The binder, an antibody Fv, covers a surface of an ABM domain-containing protein where helices meet strands. This surface offers charged side chains, nonpolar patches and backbone groups available for hydrogen bonding.

Target sequence: MAYLRTTVARWDMDLFSPEAEEIFRRIGTEGVQVFRRQPGFVRYRLMRADASTTVAVAEWESEALGLAGAQNFRAWLGESGIMDHLTLETRAGDLVAAS

Starting design: VH: QVQLRESGPGLVKPSQTLSLTCTVSGDSVTNSKYRWNWIRQRPGRGLEWIGYIFSDGRTAYNPSLRSRIAISLETAKNQLSLRLSSVSAADTAIYYCARLKVIIQPGLYNQIFGFWGQGTLVTVSS VL: DIQMTQSPSSLSASVGDRVTITCRASHNDAIPVNWYQQKPGKAPKLLIYANNKLQSGVPSRFSGSGSRTDFTLTISSLQPEDFAAYYCQQGLNPPLTFGQGTRLEIK

Modelled complex:
């Protein structure tokens, strides 16, 4: 059963700044490769919701694989220094309806 | 070995500013692997995280106390400080400084309090 | 903010008993949970980190488990020196909240 993790991140910077644009580039290249290597990874979408907030959705084949994948991605956020700029809050559950 | 020692006045009058210093030995407050913290424990209560400071001076504060807190580094003395303004009896507590280590490994991002000072009691009393 | 709800608030047990203390996270964030012991008049001491990893120098009768919202600390055979307060702490991001604590008393 597909499993979704939705993460709201609050940032200590203006997300329309050149610094933030570089971070998004790194996520879109290096970060995406972290996801692609994880067992059970299906899809990742990252949205800039406003000047200090992003929302991400990650889809996984199972809850167990999704939890492990999230932990690996957070390790990359830590190694890259990106984690120092944000605070995360996640909601997660089974995919119960899709189009 | 890393040691932390809190110091400051044990008695503070209501409405004044509580001011504490933590002296660090065996490590540098500018070491970027660590974040330097204040944590308190009110009588009969549990541990309450106050805030921390990065080696570069950025801070994060507990939202419940944010408007009254200032944490700073005194790098020349290898110290961190806490200022808590407008105190009341509710601020009576044992205050600890602590070193927070960020652990990054495959599949793991974590923050742990590995080293603590002995704590200092601050009483707020008229 | 991730809130940590710890139970029970106090507990009495006999030497040799198996004791379990629980901590519940307000959200399923795949958070790392750390456990501390605090003896009277002393600063807290790290026991378990990242849910289930034993800190160096901590007796093997201590163990931890959990991976979603429910986390446990277990003492497999209680010893007289285990009389203390125990706290969970979430290690993901600020505020670095602690559980309310559990006071373990030995009968």
């Amino acid at each position: 059963m597909a499993y979704l993790r939705t993460t709201v991140a609050r940032w200590d910077m203006d997300l329309f700044s050149p610094e933030a644009e570089e971070i998004f580039r790194r996520i879109g290249t290096e970060g995406v490769q972290v996801f692609r290597r994880q067992p059970g990874f299906v899809r990742y979408r990252l949205m800039r919701a406003d000047a200090s907030t992003t929302v991400a959705v990650a889809e996984w084949e199972s809850e167990a694989l999704g939890l492990a994948g999230a932990q690996n991605f957070r390790a990359w956020l830590g190694e890259s220094g990106i984690m120092d700029h944000l605070t995360l809050e996640t909601r997660a559950g089974d995919l119960v309806a899709a189009s | 070995q890393v040691q932390l020692r809190e110091s400051g006045p044990g008695l503070v009058k209501p409405s004044q500013t509580l001011s504490l210093t933590c002296t660090v030995s065996g490590d540098s407050v500018t070491n970027s692997k660590y974040r330097w913290n204040w944590i308190r424990q009110r009588p009969g209560r549990g541990l309450e995280w106050i805030g921390y400071i990065f080696s570069d001076g950025r801070t994060a504060y507990n939202p419940s106390l944010r408007s009254r807190i200032a944490i700073s580094l005194e790098t020349a003395k290898n110290q961190l400080s806490l200022r808590l303004s407008s105190v009341s009896a509710a601020d009576t507590a044992i205050y600890y400084c602590a070193r927070l280590k960020v652990i990054i490994q495959p599949g793991l991002y974590n923050q742990i309090f590995g080293f603590w000072g002995q704590g200092t009691l601050v009483t707020v009393s008229s | 903010d991730i809130q940590m709800t710890q139970s029970p608030s106090s507990l009495s047990a006999s030497v040799g008993d198996r004791v379990t203390i629980t901590c519940r996270a307000s959200h399923n964030d795949a958070i790392p949970v750390n456990w501390y012991q605090q003896k009277p008049g002393k600063a807290p001491k790290l026991l378990i980190y990242a849910n289930n990893k034993l800190q160096s120098g901590v007796p093997s009768r201590f163990s931890g488990s959990g991976s979603r919202t429910d986390f446990t600390l277990t003492i497999s055979s209680l010893q007289p020196e285990d009389f203390a307060a125990y706290y969970c702490q979430q290690g993901l991001n600020p505020p670095l909240t602690f559980g309310q604590g559990t006071r373990l008393e030995i009968k």

Every structure and change in binding here is predicted, not measured. Binder residues are marked VH or VL, and unmarked residues belong to the target. Numbering is sequential along each chain and follows no antibody scheme.

## Trial 1: Two VH loops

VH R58 forms a salt bridge with D12, while VH Y109 lies against R74, G78 and M83. What happens with VH R58Y and VH Y109F together?

Result: The predicted effect is strongly negative, and no reliable binding pose emerges. A charge and a hydroxyl disappear together, so neither substitution can be blamed alone.

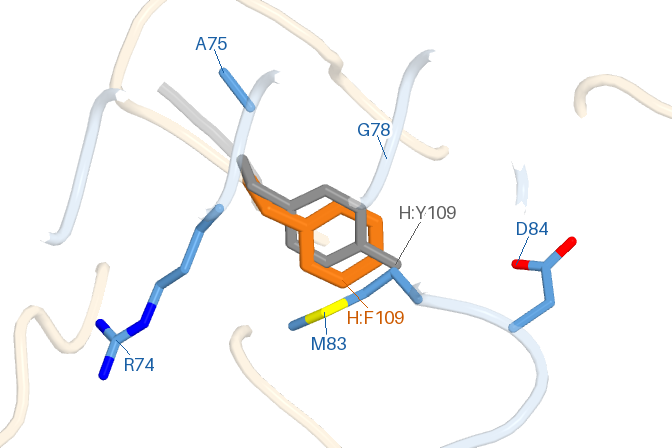
VH Y109F overlaid on the earlier pose, with the old side chain gray, the new one orange, and target R74, A75, G78, M83 and D84 blue. Each close-up shows one of several predicted models, with close polar atoms joined by dashes; only those that persist from model to model count as bonds in the text.

## Trial 2: Ring to amide

Can VH Y109N put a small polar amide in place of the ring touching R74, G78 and M83?

Result: This is computed to be highly unfavorable, leaving the pose uncertain. Asparagine probably covers too little of the helical surface.

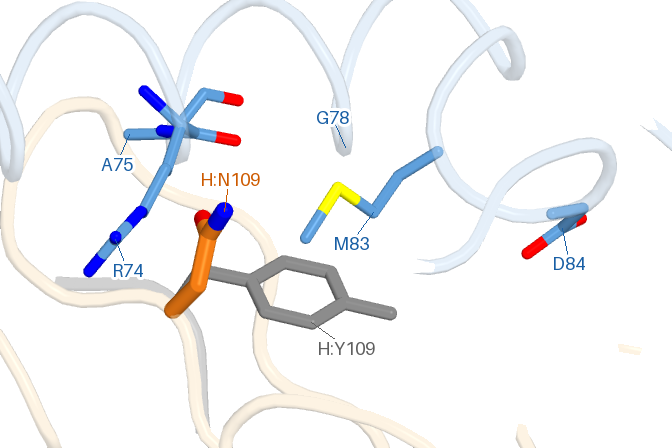
VH Y109N overlaid on the earlier pose, near target R74, G78 and M83.

## Trial 3: Another positive charge

Does it matter if VH R58K offers D12 a lysine instead of an arginine?

Result: The substitution is predicted to be harmless, without clear gain, so the starting design stays. Lysine keeps the salt bridge and hydrogen-bonds to the D84 backbone, suggesting that either flexible cation fits.

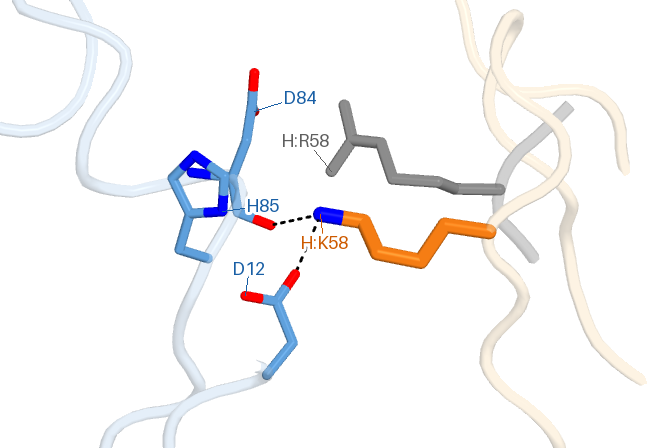
VH R58K with target D12, D84 and H85.

## Trial 4: A ring in CDR-L3

VL L92 rests on R74 and M83. How does the larger, aromatic side chain of VL L92F fare?

Result: The modelled interface improves, making this the best design so far. Phenylalanine keeps both contacts and reaches L88, probably filling the nonpolar patch more fully. Elsewhere, the VL A30 backbone gains a hydrogen bond to Q71, while some packing on E63 and T87 is lost.

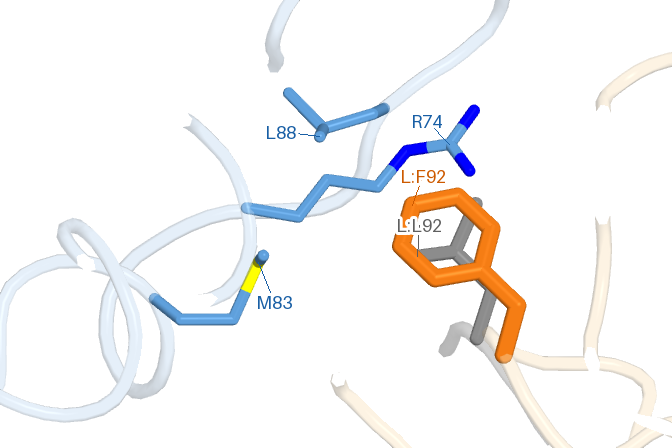
VL L92F with target R74, M83 and L88.

## Trial 5: The CDR-L1 aspartate

VL D29 now forms salt bridges with R5 and R74, and its backbone hydrogen-bonds to R74. What does VL D29G do?

Result: It is predicted to be very harmful. Glycine's backbone bonds to both arginines, but the salt bridges vanish and VL A30 loses Q71. New hydrogen bonds elsewhere apparently cannot replace the charge pairing.

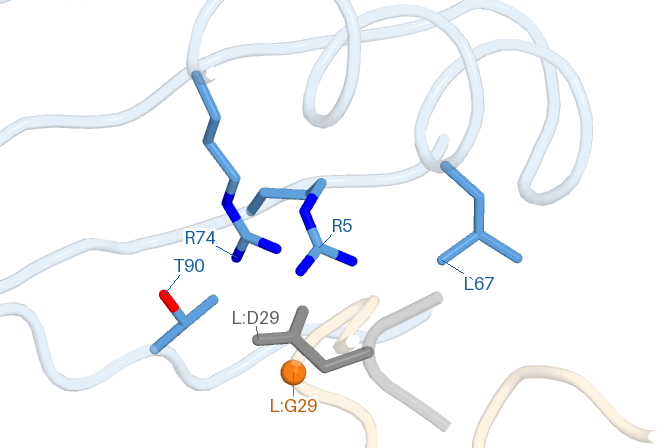
VL D29G with target R5, L67, R74 and T90.

## Trial 6: Lysine and valine

VH R58 engages D12 and the D84 backbone, and VH Y109 covers R74, G78 and M83. What if VH R58K is paired with VH Y109V?

Result: The modelled interface deteriorates sharply, with no dependable pose. Since the lysine alone is tolerated in trial 3, the likelier cause is valine, which lacks the ring's reach.

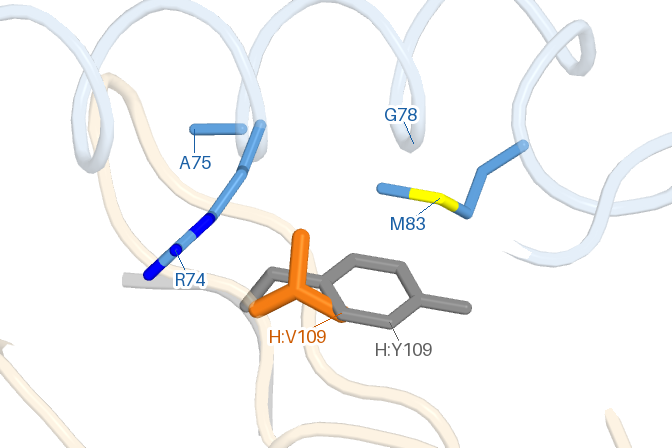
VH Y109V overlaid on the earlier pose, near target R74, A75, G78 and M83.

## Trial 7: An indole in CDR-H2

How does VH R58W fare where arginine meets D12 and the D84 backbone?

Result: The predicted effect is strongly negative, and the binder cannot be placed with confidence. A rigid, uncharged ring may fit poorly in an acidic neighborhood that accepts arginine and lysine.

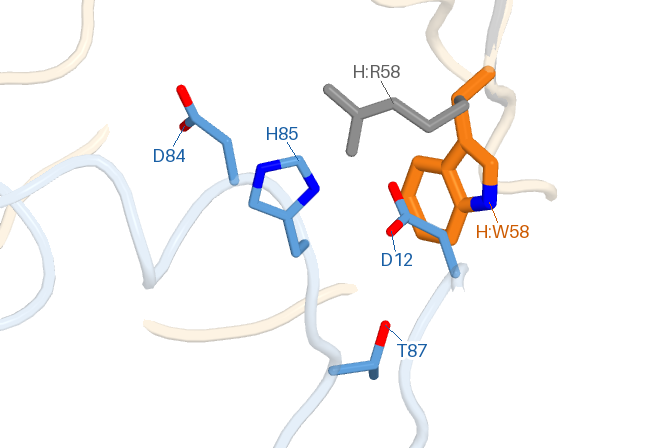
VH R58W overlaid on the earlier pose, near target D12, D84, H85 and T87.

## Trial 8: A longer amide

VL N93 in CDR-L3 hydrogen-bonds to the L88 backbone. What difference does the extra methylene of VL N93Q make?

Result: It is computed to be favorable and joins VL L92F in the best design so far. Glutamine keeps the bond and lies against T87 and L88, probably thanks to its length, while CDR-L1 gains contacts with L88 and E89. VH Y109 leaves R74, and VH R58 loses D12 and D84, so those contacts appear dispensable.

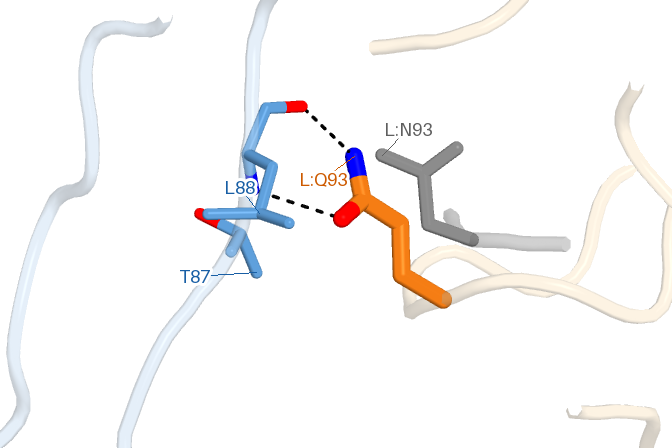
VL N93Q with target T87 and L88.

## Trial 9: More bulk in CDR-H3

VH L108 only grazes Q71 and A75. What comes of enlarging it with VH L108W?

Result: This is predicted to be very harmful. Tryptophan makes the same faint contacts, and VL F92 loses M83. The contacts do not readily explain so large an effect.

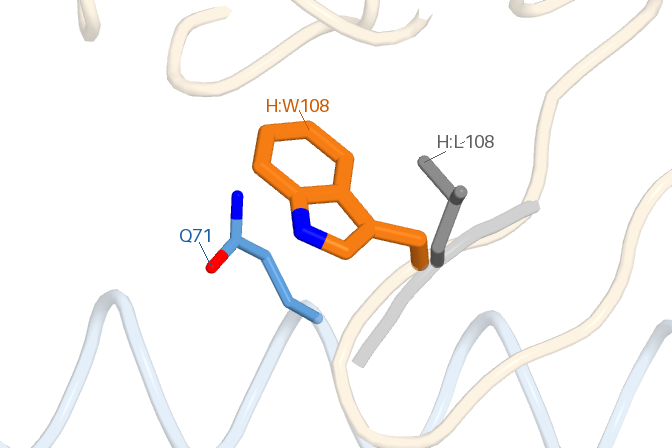
VH L108W with target Q71.

## Trial 10: Trading hydroxyls

VH Y109 touches G78 and M83, and VL F92 touches R74, M83 and L88. What follows from combining VH Y109F with VL F92Y?

Result: The pair is computed to be highly unfavorable. VH F109 keeps its contacts and adds R74, whereas VL Y92 hydrogen-bonds to R74 but leaves M83 and L88. CDR-L1 also loses strand contacts. A hydroxyl may suit the nonpolar patch poorly, though neither substitution is tested alone.

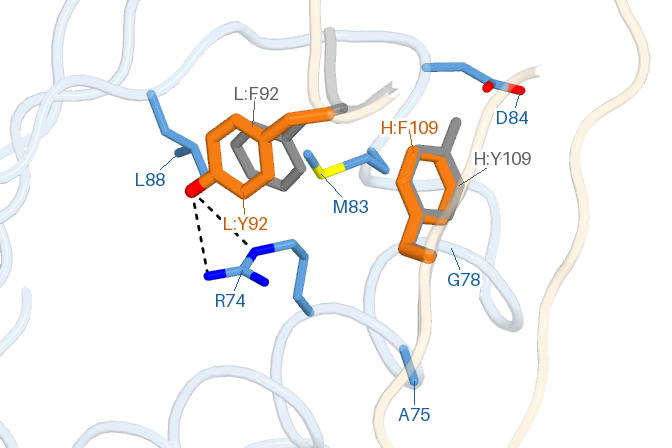
VH Y109F and VL F92Y with target R74, G78, M83 and L88.

## Trial 11: Ring to glycine

What happens when VH Y109G removes the side chain lying over G78 and M83?

Result: The modelled interface deteriorates greatly, and no trustworthy pose remains. Lost packing and a more flexible loop could both contribute.

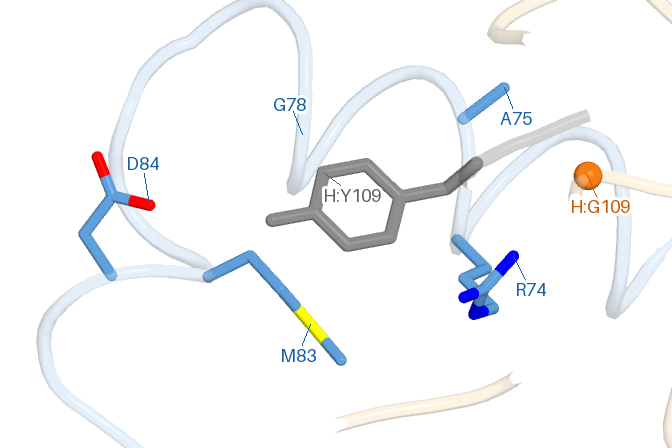
VH Y109G with target R74, G78 and M83.

## Trial 12: A larger ring

Would the same spot over G78 and M83 prefer the broader ring of VH Y109W?

Result: The predicted effect is negative, though milder than with small residues. Tryptophan retains both contacts and adds R74. An aromatic face seems to preserve part of tyrosine's role, but the contacts do not explain the shortfall.

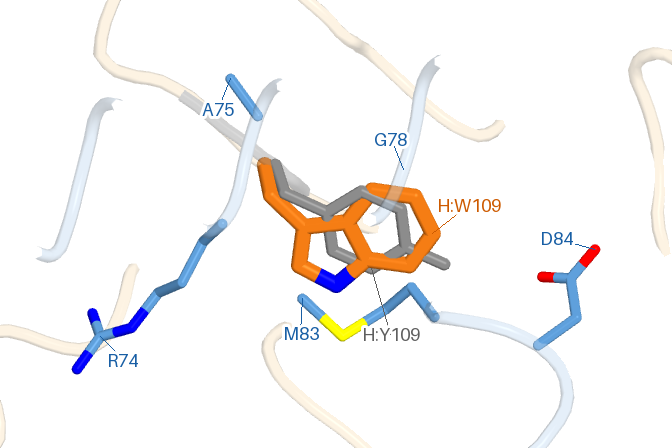
VH Y109W with target R74, G78 and M83.

## Trial 13: An acid in CDR-H3

VH I104 sits against A75, G78 and E79. How does this helix receive VH I104D?

Result: The substitution is predicted to be very harmful. Aspartate still touches G78 and E79 but loses A75, and VL F92 loses M83. Reduced nonpolar contact and repulsion from E79 are the likely causes.

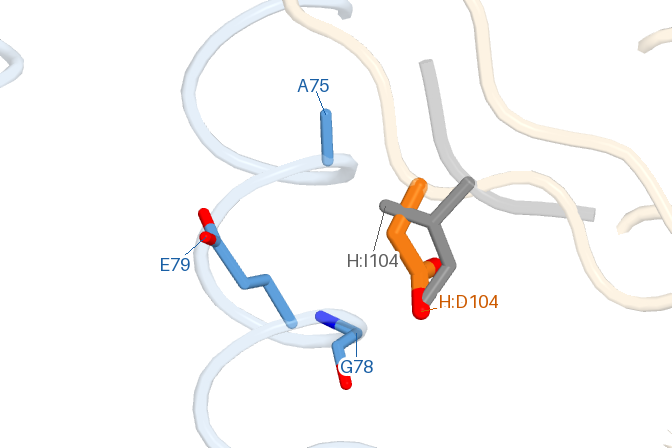
VH I104D with target A75, G78 and E79.

## Trial 14: The CDR-H3 proline

VH P106 makes only glancing contact with N72. What does the long side chain of VH P106R bring?

Result: It is computed to be highly unfavorable. Arginine finds no stable partner, and the neighboring VH G107 backbone loses its hydrogen bond to N72. Proline probably shapes the loop for that bond.

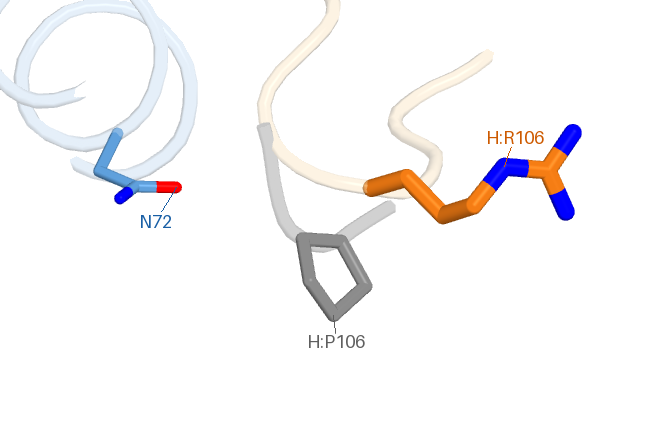
VH P106R with target N72.

## Trial 15: Asparagine revisited

With VL F92 and VL Q93 in place, does VH Y109N behave differently where tyrosine meets G78 and M83?

Result: Again the predicted effect is strongly negative. This time asparagine hydrogen-bonds to the R74 backbone, but the ring's packing and the bond from VH G107 to N72 are gone. The polar contact seems a poor substitute for a broad surface.

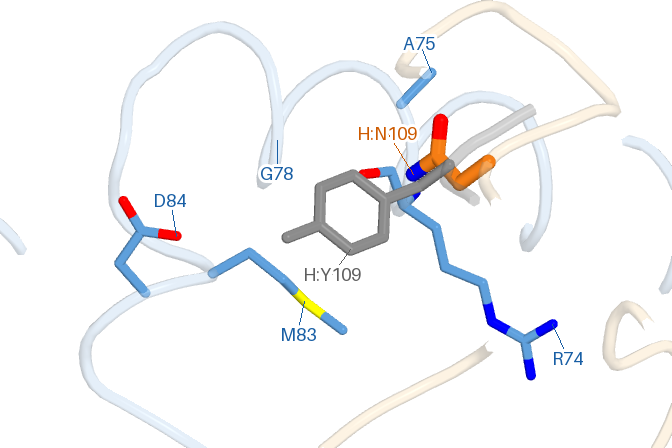
VH Y109N with target R74, G78 and M83.

## Trial 16: Ring to leucine

VH F54 in CDR-H2 leans on D84. What does VH F54L change?

Result: It is predicted to be harmless but offers no clear advantage, and is not carried forward. Leucine hardly reaches D84, suggesting that this packing contributes little.

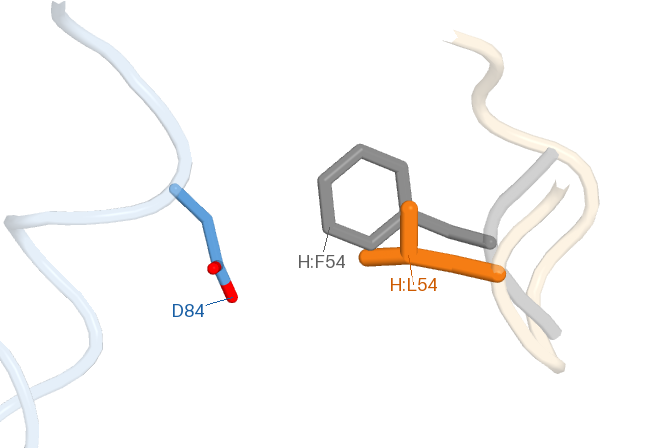
VH F54L with target D84.

## Trial 17: Two VL loops

VL A30 touches Q71, and its backbone hydrogen-bonds to Q71 and R74. VL P94 just brushes T87. What do VL A30G and VL P94R do together?

Result: The pair is predicted to be helpful, and both are kept. VL G30 retains only the bond to Q71, while VL R94 hydrogen-bonds to the backbones of D84 and L86. Those new bonds may outweigh the losses, but the credit cannot be divided between the substitutions.

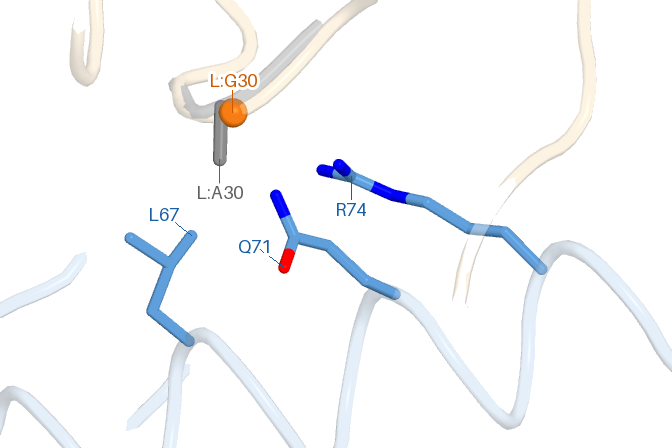
VL A30G with target L67, Q71 and R74.

## What this target wants

The overall best design carries VL A30G, VL L92F, VL N93Q and VL P94R, with VH unchanged. Its interface is modelled with confidence and is predicted to be much better than the starting one.

Final design: VH: QVQLRESGPGLVKPSQTLSLTCTVSGDSVTNSKYRWNWIRQRPGRGLEWIGYIFSDGRTAYNPSLRSRIAISLETAKNQLSLRLSSVSAADTAIYYCARLKVIIQPGLYNQIFGFWGQGTLVTVSS VL: DIQMTQSPSSLSASVGDRVTITCRASHNDGIPVNWYQQKPGKAPKLLIYANNKLQSGVPSRFSGSGSRTDFTLTISSLQPEDFAAYYCQQGFQRPLTFGQGTRLEIK

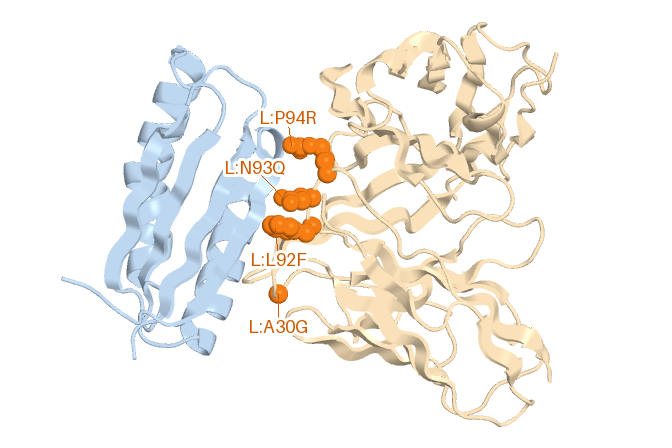
The final complex, with the target pale blue, the binder pale orange and side chains that differ from the start as orange spheres.

Over the helices, the predictions favor tyrosine at VH 109 against G78 and M83, a nonpolar isoleucine at VH 104, and proline at VH 106, probably for loop shape. Phenylalanine at VL 92 spans R74, M83 and L88.

Along the strands, they favor an acid at VL 29 facing R5, and long polar side chains that reach the target's backbone: glutamine at VL 93 and arginine at VL 94, the latter tested only alongside glycine at VL 30. Salt bridges from VH R35 to D84 and from VL R68 to E63 persist, though their importance is untested.

The predictions argue against small residues at VH 109, an acid at VH 104, and removing the charge at VL 29 or the proline at VH 106. They also disfavor tryptophan at VH 58, VH 108 and, less severely, VH 109. Lysine at VH 58 and leucine at VH 54 are tolerated without predicted gain.